# Shaping an antibody against segregation/condensation protein A

The target, segregation/condensation protein A from Pseudomonadota: MITPNKVVPLSASVLGLMTHVLKAGPTPTQLADLFQQVGDKFESIDQFLLTLDVLFLLDRLTVDFSTERIVYAA

The starting antibody Fv: VH: QVQLVQSGAEVKKPGASVKVSCKASGYTFADYPIHWVRQAPGQGLEWMGYIFAKLRLRKYNEKFKGKATMTSDTSASTAYMELSSLRSDDTAVYYCARGYSFKRWGLAYWGQGTTVTVSS VL: DIVMTQSPSTLSASVGDRVTITCKASQSISKKLAWYQQKPGKAPKLLISDASTLQSGVPSRFSGSGSGTEFTLTISSLQPDDFATYFCQQYYEDPYTFGQGTKLEIK

The predicted pose of the binder on its target:
Amino acid sequence: MITPNKVVPLSASVLGLMTHVLKAGPTPTQLADLFQQVGDKFESIDQFLLTLDVLFLLDRLTVDFSTERIVYAA
Amino acid sequence: QVQLVQSGAEVKKPGASVKVSCKASGYTFADYPIHWVRQAPGQGLEWMGYIFAKLRLRKYNEKFKGKATMTSDTSASTAYMELSSLRSDDTAVYYCARGYSFKRWGLAYWGQGTTVTVSS
Amino acid sequence: DIVMTQSPSTLSASVGDRVTITCKASQSISKKLAWYQQKPGKAPKLLISDASTLQSGVPSRFSGSGSGTEFTLTISSLQPDDFATYFCQQYYEDPYTFGQGTKLEIK
Repeated sequence: MITPNKVVPLSASVLGLMTHVLKAGPTPTQLADLFQQVGDKFESIDQFLLTLDVLFLLDRLTVDFSTERIVYAA
Repeated sequence: QVQLVQSGAEVKKPGASVKVSCKASGYTFADYPIHWVRQAPGQGLEWMGYIFAKLRLRKYNEKFKGKATMTSDTSASTAYMELSSLRSDDTAVYYCARGYSFKRWGLAYWGQGTTVTVSS
Repeated sequence: DIVMTQSPSTLSASVGDRVTITCKASQSISKKLAWYQQKPGKAPKLLISDASTLQSGVPSRFSGSGSGTEFTLTISSLQPDDFATYFCQQYYEDPYTFGQGTKLEIK
């Protein structure tokens, strides 16, 4: 389960970070593969997790931490 | 100062298991992956995998699936690697390591290594 | 798996020499390459990341270059402390493979 311990302020840069995650899809099905592909675009792990949470709220991406899998929306 | 301190040397018989620990200090343990690398006597380095506590990720080199199990205890800032069904060719020095920064995977911080010797 | 091939396997040189070690990848790895130094009985020490970025505390006589499939580590003026084994490692795709090592010996 993604649960940030600290609210990271949203900014125009978060929209750009979302684009990086969306551009990686729909091919990756494992969170580790997504992280390997786009992790270097982020300044912190909290920023990465926040970006995934935003994409989930927008119905663009689902992350299942129990299986470590991701599913892009069609 | 980032520091990784590993458990001491182990001598085991074939068929046993061993659990190597790697205690981290000087940073927030969960924010960075801990990698495991082995080096057999007189041989090169082999990447075994990493564990990334905050993402709940474990990534294994396929060669070591079934042999190695990586776990962590975030409250103790400690990573563990358990090797099962030990054989003589598991004799090696096992290192834990961390990348320089979140964004870079070059392994800047290394434990001192744990020698595991498997002999009959 | 991406195979990393280092050359030469062993290199003999004198203090003050300029030394070049080469690492070749079996496929393009962009600049996702690190160089390490290892002395007997010690853990590896990171020298270079991302092919050319010198790590803090590493002497400026060390430099790295390359992209794609061919990479070099250069020591511009060899010092007594530099006699060691050197490894490259790719982190472009798992497993994050190392080269077989280059032993740098005193002549």

Numbering is sequential along each chain. Antibody residues are marked heavy or light, and all others belong to the target. The site is largely helical, with nonpolar Phe35, Ile45, Phe48 and Leu49, polar Gln36, and acidic Asp33, Asp40 and Asp46. Loops contribute Phe42, Glu43, Ser44 and Phe65, and a strand adds Glu68.

All structures and outcomes here are computed, not measured. Each trial is compared with the working design, the best so far.

## Heavy p.Tyr50Trp/p.Leu55Phe

What do larger aromatics do in CDR-H2? Predicted affinity falls. Heavy Tyr50 only grazes the target, while heavy Leu55 rests against Phe35, Ile45, Phe48 and Leu49. The variant cannot be placed reliably. Crowding is plausible, but neither change can be singled out.

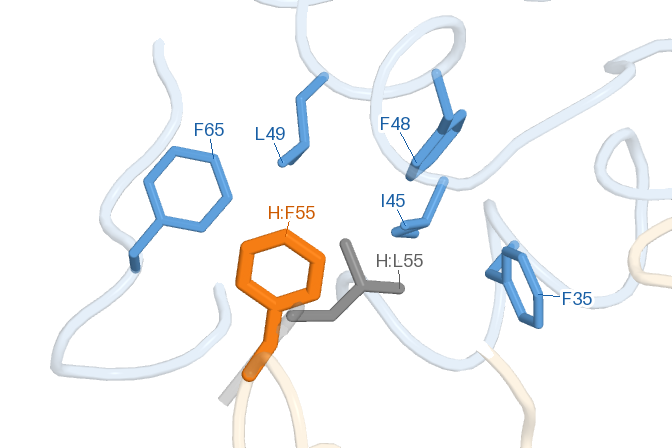
Heavy p.Leu55Phe, old side chain gray and new orange, with target Phe35, Ile45, Phe48 and Leu49 in blue. The close-ups each come from a single predicted structure, whose polar contacts are dashed; the text goes by what most predictions agree on, which may be fewer bonds.

## Heavy p.Phe102Lys

Can a positive charge replace a ring in CDR-H3? Predicted affinity decreases. Heavy Phe102 lies against Phe35, Phe42, Ser44 and Ile45, whereas lysine yields no dependable model. This largely nonpolar patch probably accommodates charge poorly.

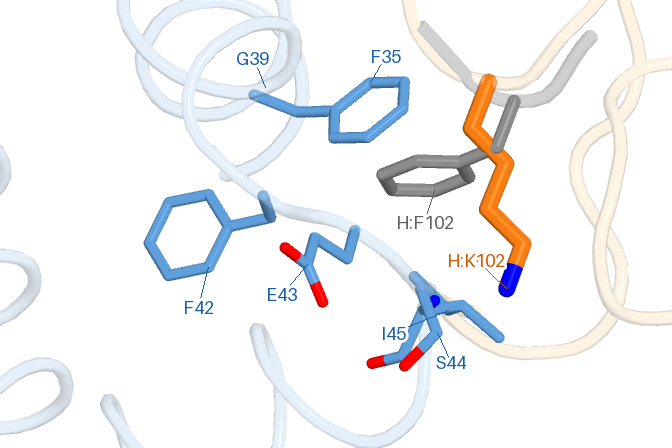
Heavy p.Phe102Lys, overlaid on the earlier pose, with target Phe35, Phe42 and Ile45.

## Heavy p.Phe102Leu

What about leucine there? Predicted affinity holds about level, and the change is not kept. Leucine retains Ser44 and Ile45 but gives up Phe35 and Phe42. A new salt bridge from heavy Lys103 to Glu43 may compensate.

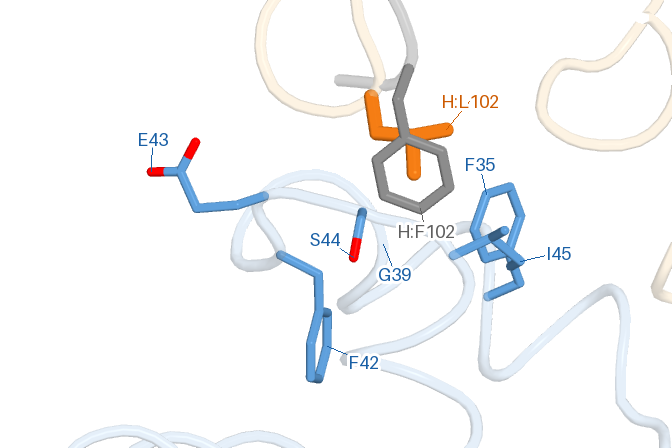
Heavy p.Phe102Leu with target Phe35, Phe42, Ser44 and Ile45.

## Heavy p.Phe102Met

And methionine? Predicted affinity rises sharply, and the change enters the working design. Methionine keeps Phe35, Ser44 and Ile45 and trades Phe42 for Glu43. Heavy Lys103 gains a salt bridge to Glu43 and a hydrogen bond to the Lys41 backbone.

A flexible nonpolar chain seems to permit these bonds while preserving the Phe35 contact that leucine loses. The gain comes even though heavy Lys59 loses its salt bridge to Asp33 and heavy Asp31 nears the like-charged Asp46.

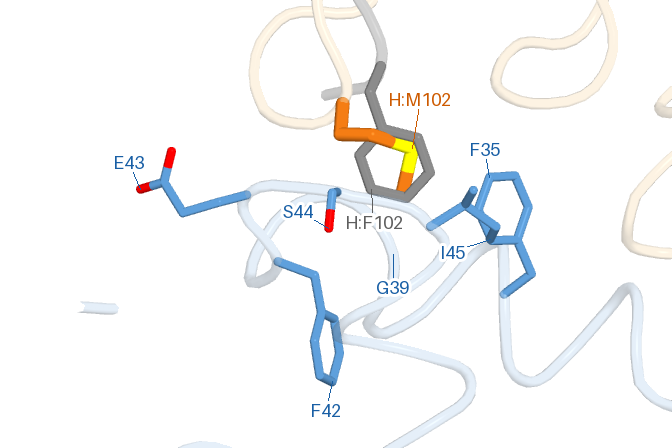
Heavy p.Phe102Met with target Phe35, Glu43, Ser44 and Ile45.

## Light p.Tyr96Glu

How does an acid fare in place of this CDR-L3 ring? Predicted affinity falls steeply. Light Tyr96 both leans on Gln36 and hydrogen-bonds to it, while glutamate makes no lasting contact. It probably lacks the reach, and its charge may be unwelcome at an acidic site.

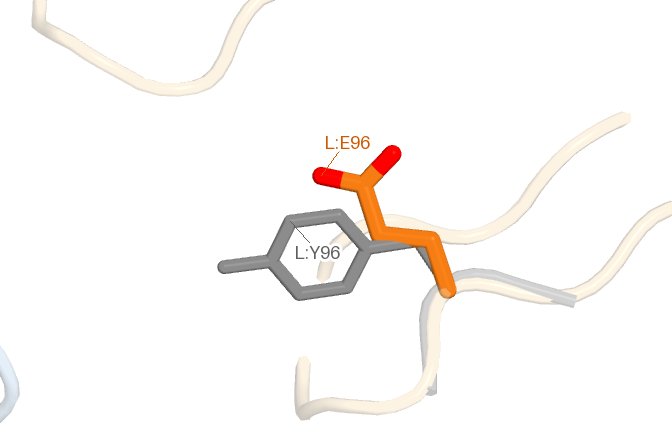
Light p.Tyr96Glu, with the earlier binder overlaid on the new pose and no target residue near enough to draw.

## Heavy p.Trp105Gln

Can an amide stand in for the CDR-H3 tryptophan? The result is a large decrease in predicted affinity. Heavy Trp105 spans Phe35, Gln36, Gly39 and Asp40, and glutamine holds none of them. Because Gly39 has no side chain, the helix likely offers a flat spot suited to a broad ring.

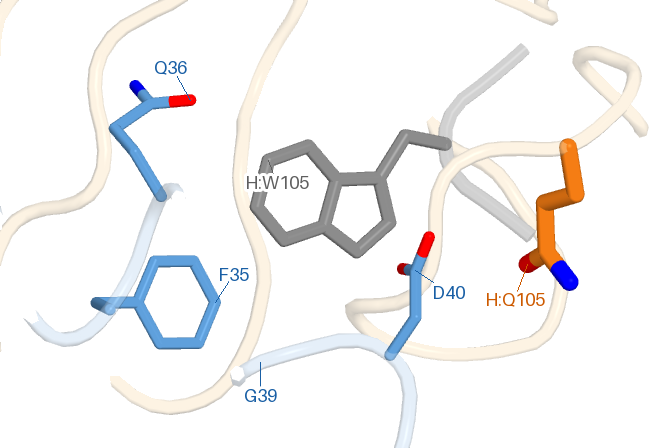
Heavy p.Trp105Gln with target Phe35, Gln36, Gly39 and Asp40.

## Heavy p.Trp105Phe / light p.Glu93Lys

What if a smaller ring accompanies a charge reversal in CDR-L3? Predicted affinity decreases greatly. Light Glu93 only brushes Gln36 beforehand, so losing the broad contact of heavy Trp105 is the likelier cause. With paired changes and no trustworthy pose, that remains an inference.

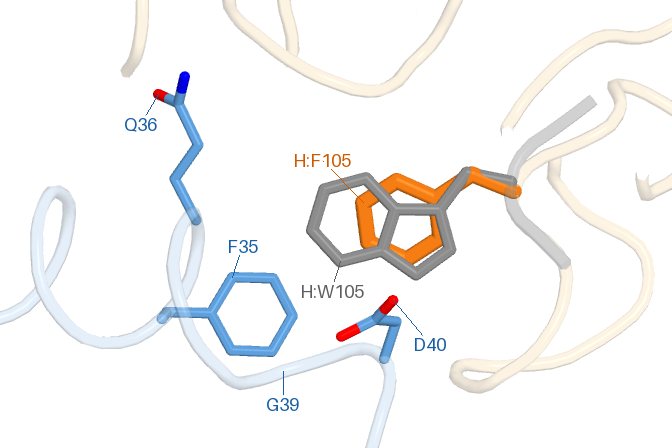
Heavy p.Trp105Phe with target Phe35, Gln36, Gly39 and Asp40.

## Heavy p.Trp105Lys / light p.Tyr96Arg

Do positive charges in both CDR3 loops suit this acidic site? Predicted affinity falls. Neither new side chain settles on the target, so the ring contacts along the helix and the tyrosine's hydrogen bond to Gln36 disappear. Complementary charge apparently cannot replace close fit here.

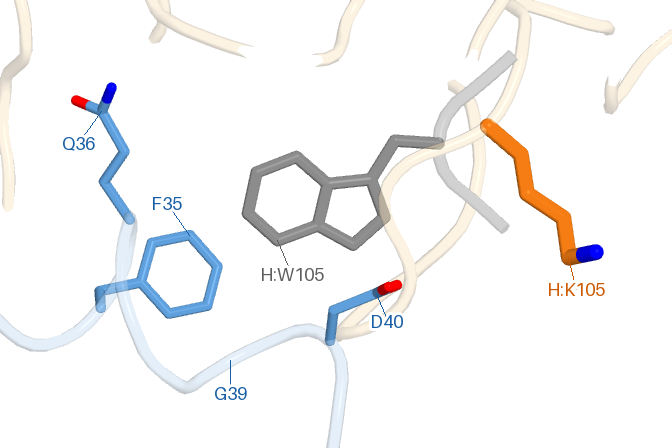
Heavy p.Trp105Lys with target Phe35, Gln36, Gly39 and Asp40.

## Heavy p.Leu57Tyr

What does tyrosine bring to this CDR-H2 position? A decrease in predicted affinity. Heavy Leu57 touches Ala32 and Glu68, but tyrosine keeps only Ala32. Heavy Leu55 also loses Phe48 and Leu49, suggesting that the larger ring displaces the loop.

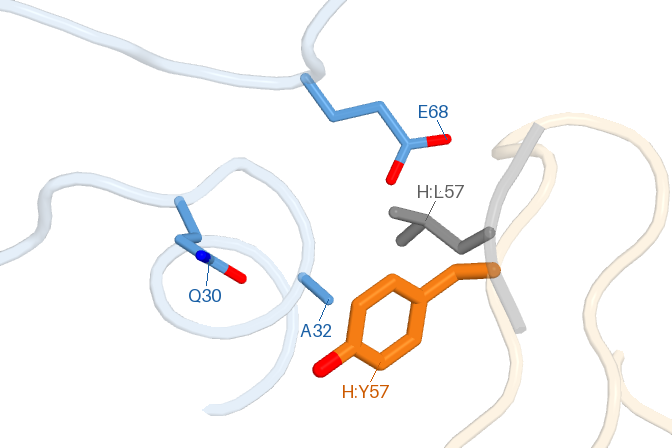
Heavy p.Leu57Tyr with target Gln30, Ala32 and Glu68.

## Heavy p.Lys54Leu

What happens when a CDR-H2 lysine turns nonpolar? Predicted affinity falls sharply. Heavy Lys54 lies along Ile45 and Leu49 and forms a salt bridge with Asp46. The variant's pose is uncertain, but leucine cannot make that bridge, which may explain the loss.

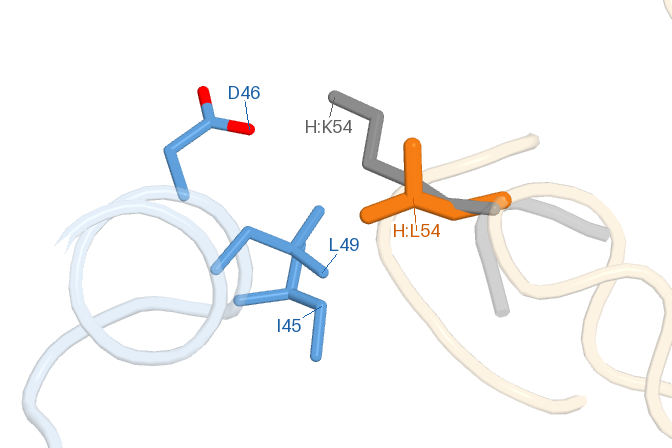
Heavy p.Lys54Leu, overlaid on the earlier pose, with target Ile45, Asp46 and Leu49.

## Heavy p.Leu55Ile

Does swapping the neighboring leucine for its isomer matter? Predicted affinity decreases greatly. Isoleucine keeps Ile45 and Leu49 but exchanges Phe35 and Phe48 for Leu31 and Phe65, and heavy Trp105 loses Gln36 and Gly39. Branching nearer the backbone seems to alter how the antibody sits.

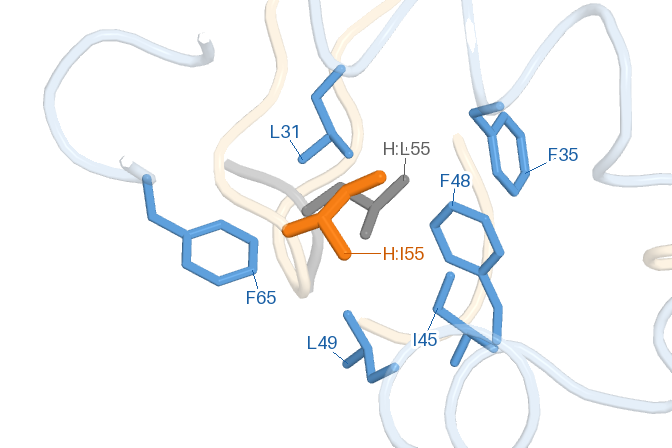
Heavy p.Leu55Ile with target Leu31, Phe35, Ile45, Phe48, Leu49 and Phe65.

## Heavy p.Gly99Pro

What does proline do at the base of CDR-H3? Predicted affinity increases, and the change is kept. Neither residue makes steady contact with the target, so contacts do not explain this. Proline restricts the backbone and may hold the loop in a useful shape.

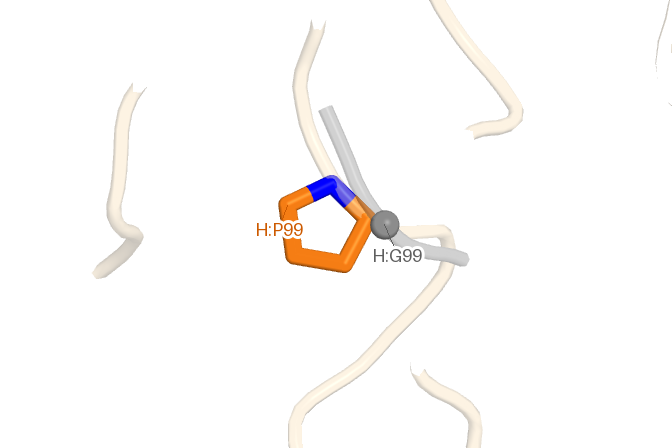
Heavy p.Gly99Pro, with no target residue near enough to draw.

## Heavy p.Arg56Gly

What follows from removing a CDR-H2 side chain altogether? Predicted affinity is essentially unchanged, and arginine stays. Heavy Arg56 only skims Phe65 and Glu68, and glycine still skims Glu68, so there is apparently little to lose.

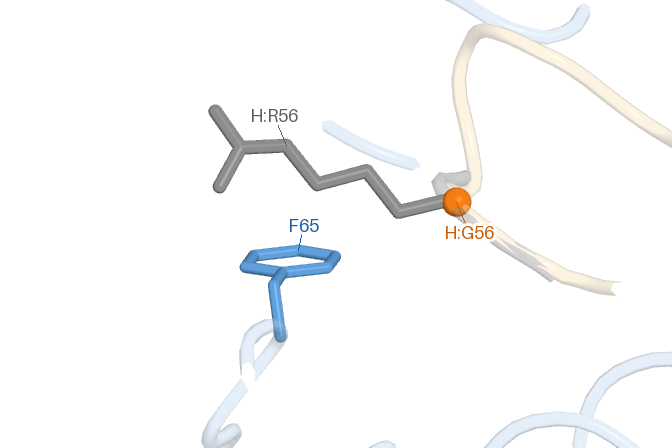
Heavy p.Arg56Gly with target Phe65.

## Light p.Tyr92Asp/p.Asp94Leu

Suppose CDR-L3 gains an acid at one position and loses one at another? Predicted affinity rises, and both changes join the working design. Light residue 92 keeps its backbone hydrogen bond to Gln36. Light Asp94 sits near the like-charged Asp33, whereas leucine nestles against Gln36.

Elsewhere, heavy Arg56 meets Phe65, heavy Lys59 meets Ala32, and the heavy Arg58 backbone hydrogen-bonds to Glu68. Less repulsion and added packing are plausible causes, though neither change is tested alone.

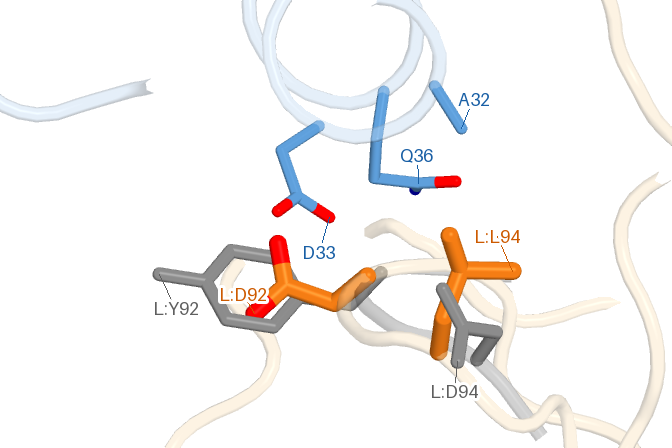
Light p.Tyr92Asp/p.Asp94Leu with target Ala32, Asp33 and Gln36.

## Heavy p.Arg56Val

How does valine compare with this CDR-H2 arginine? Predicted affinity hardly moves, and the working design stands. Heavy Arg56 now rests on Phe65, while valine only grazes Phe65 and Glu68. As with glycine, the side chain seems to matter little.

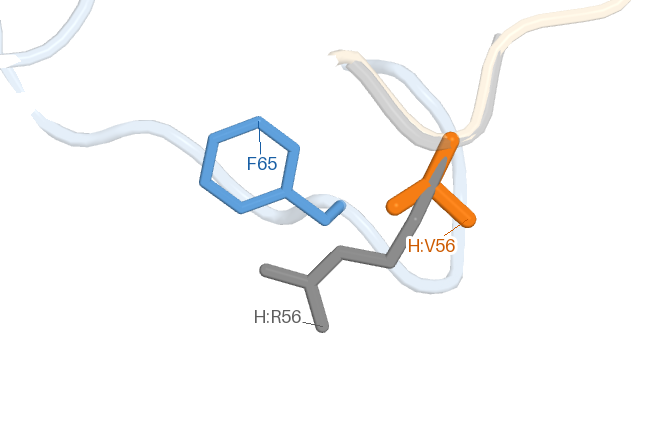
Heavy p.Arg56Val with target Phe65.

## Light p.Leu94Asn

What if the new CDR-L3 leucine becomes polar? Predicted affinity falls. Asparagine hydrogen-bonds to Gln36 instead of packing against it, and the recently gained heavy-chain contacts with Phe65, Glu68 and Ala32 vanish. A hydrogen bond must compete with water and may be worth less here than nonpolar contact.

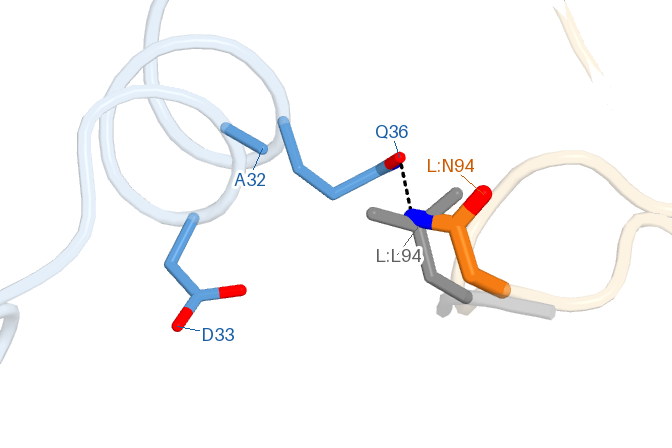
Light p.Leu94Asn with target Ala32, Asp33 and Gln36.

## Heavy p.Trp105Ser

How does a small polar residue fare in the CDR-H3 tryptophan's place? Predicted affinity decreases steeply. Serine keeps none of the contacts with Phe35, Gln36, Gly39 and Asp40, and heavy Met102 loses Phe42 and Glu43. Heavy Lys103 and heavy Arg104 pick up Asp40, apparently without making up for the ring.

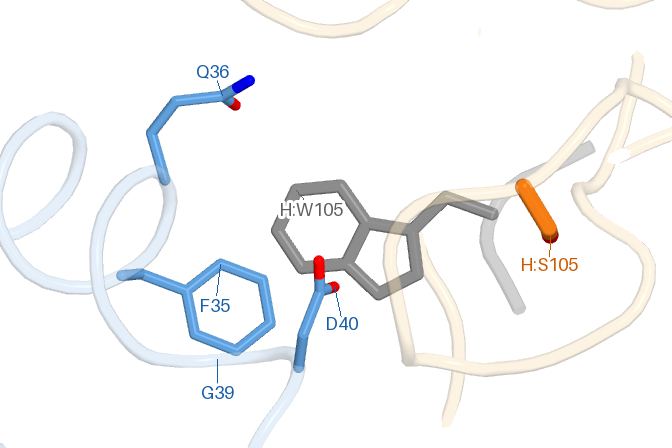
Heavy p.Trp105Ser with target Phe35, Gln36, Gly39 and Asp40.

## Heavy p.Gly99Pro/p.Phe102Met / light p.Tyr92Asp/p.Asp94Leu

Together these changes give the best design, with a confidently modelled interface and predicted affinity far above the start.

Its sequence: VH: QVQLVQSGAEVKKPGASVKVSCKASGYTFADYPIHWVRQAPGQGLEWMGYIFAKLRLRKYNEKFKGKATMTSDTSASTAYMELSSLRSDDTAVYYCARPYSMKRWGLAYWGQGTTVTVSS VL: DIVMTQSPSTLSASVGDRVTITCKASQSISKKLAWYQQKPGKAPKLLISDASTLQSGVPSRFSGSGSGTEFTLTISSLQPDDFATYFCQQYDELPYTFGQGTKLEIK

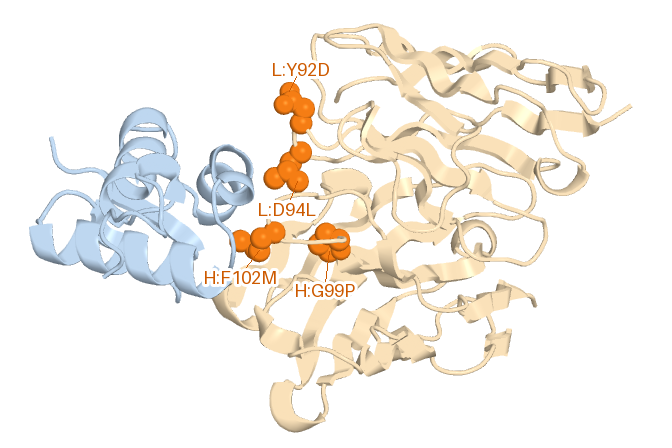
The final complex, target pale blue and antibody pale orange, with changed side chains as orange spheres.

## What does this target want from a binder?

The predictions favor closely fitted nonpolar side chains around Phe35 and Ile45: leucine at heavy 55 and methionine at heavy 102, alongside the untested heavy Phe52. They favor tryptophan at heavy 105 across the helix, and leucine at heavy 57 against Ala32 and Glu68. At Gln36 they prefer light Tyr96 and light Leu94, and at the base of CDR-H3, heavy Pro99.

Positive charge appears useful where it reaches a particular acid: heavy Lys54 with Asp46, heavy Lys103 with Glu43, and light Lys32 with Asp40. Heavy 56 tolerates smaller residues.

The predictions argue against shrinking heavy Trp105, reshaping heavy Leu55, enlarging heavy Leu57, removing the charge of heavy Lys54, or putting charges in place of the contacting rings. An acid facing Asp33 is probably also best avoided.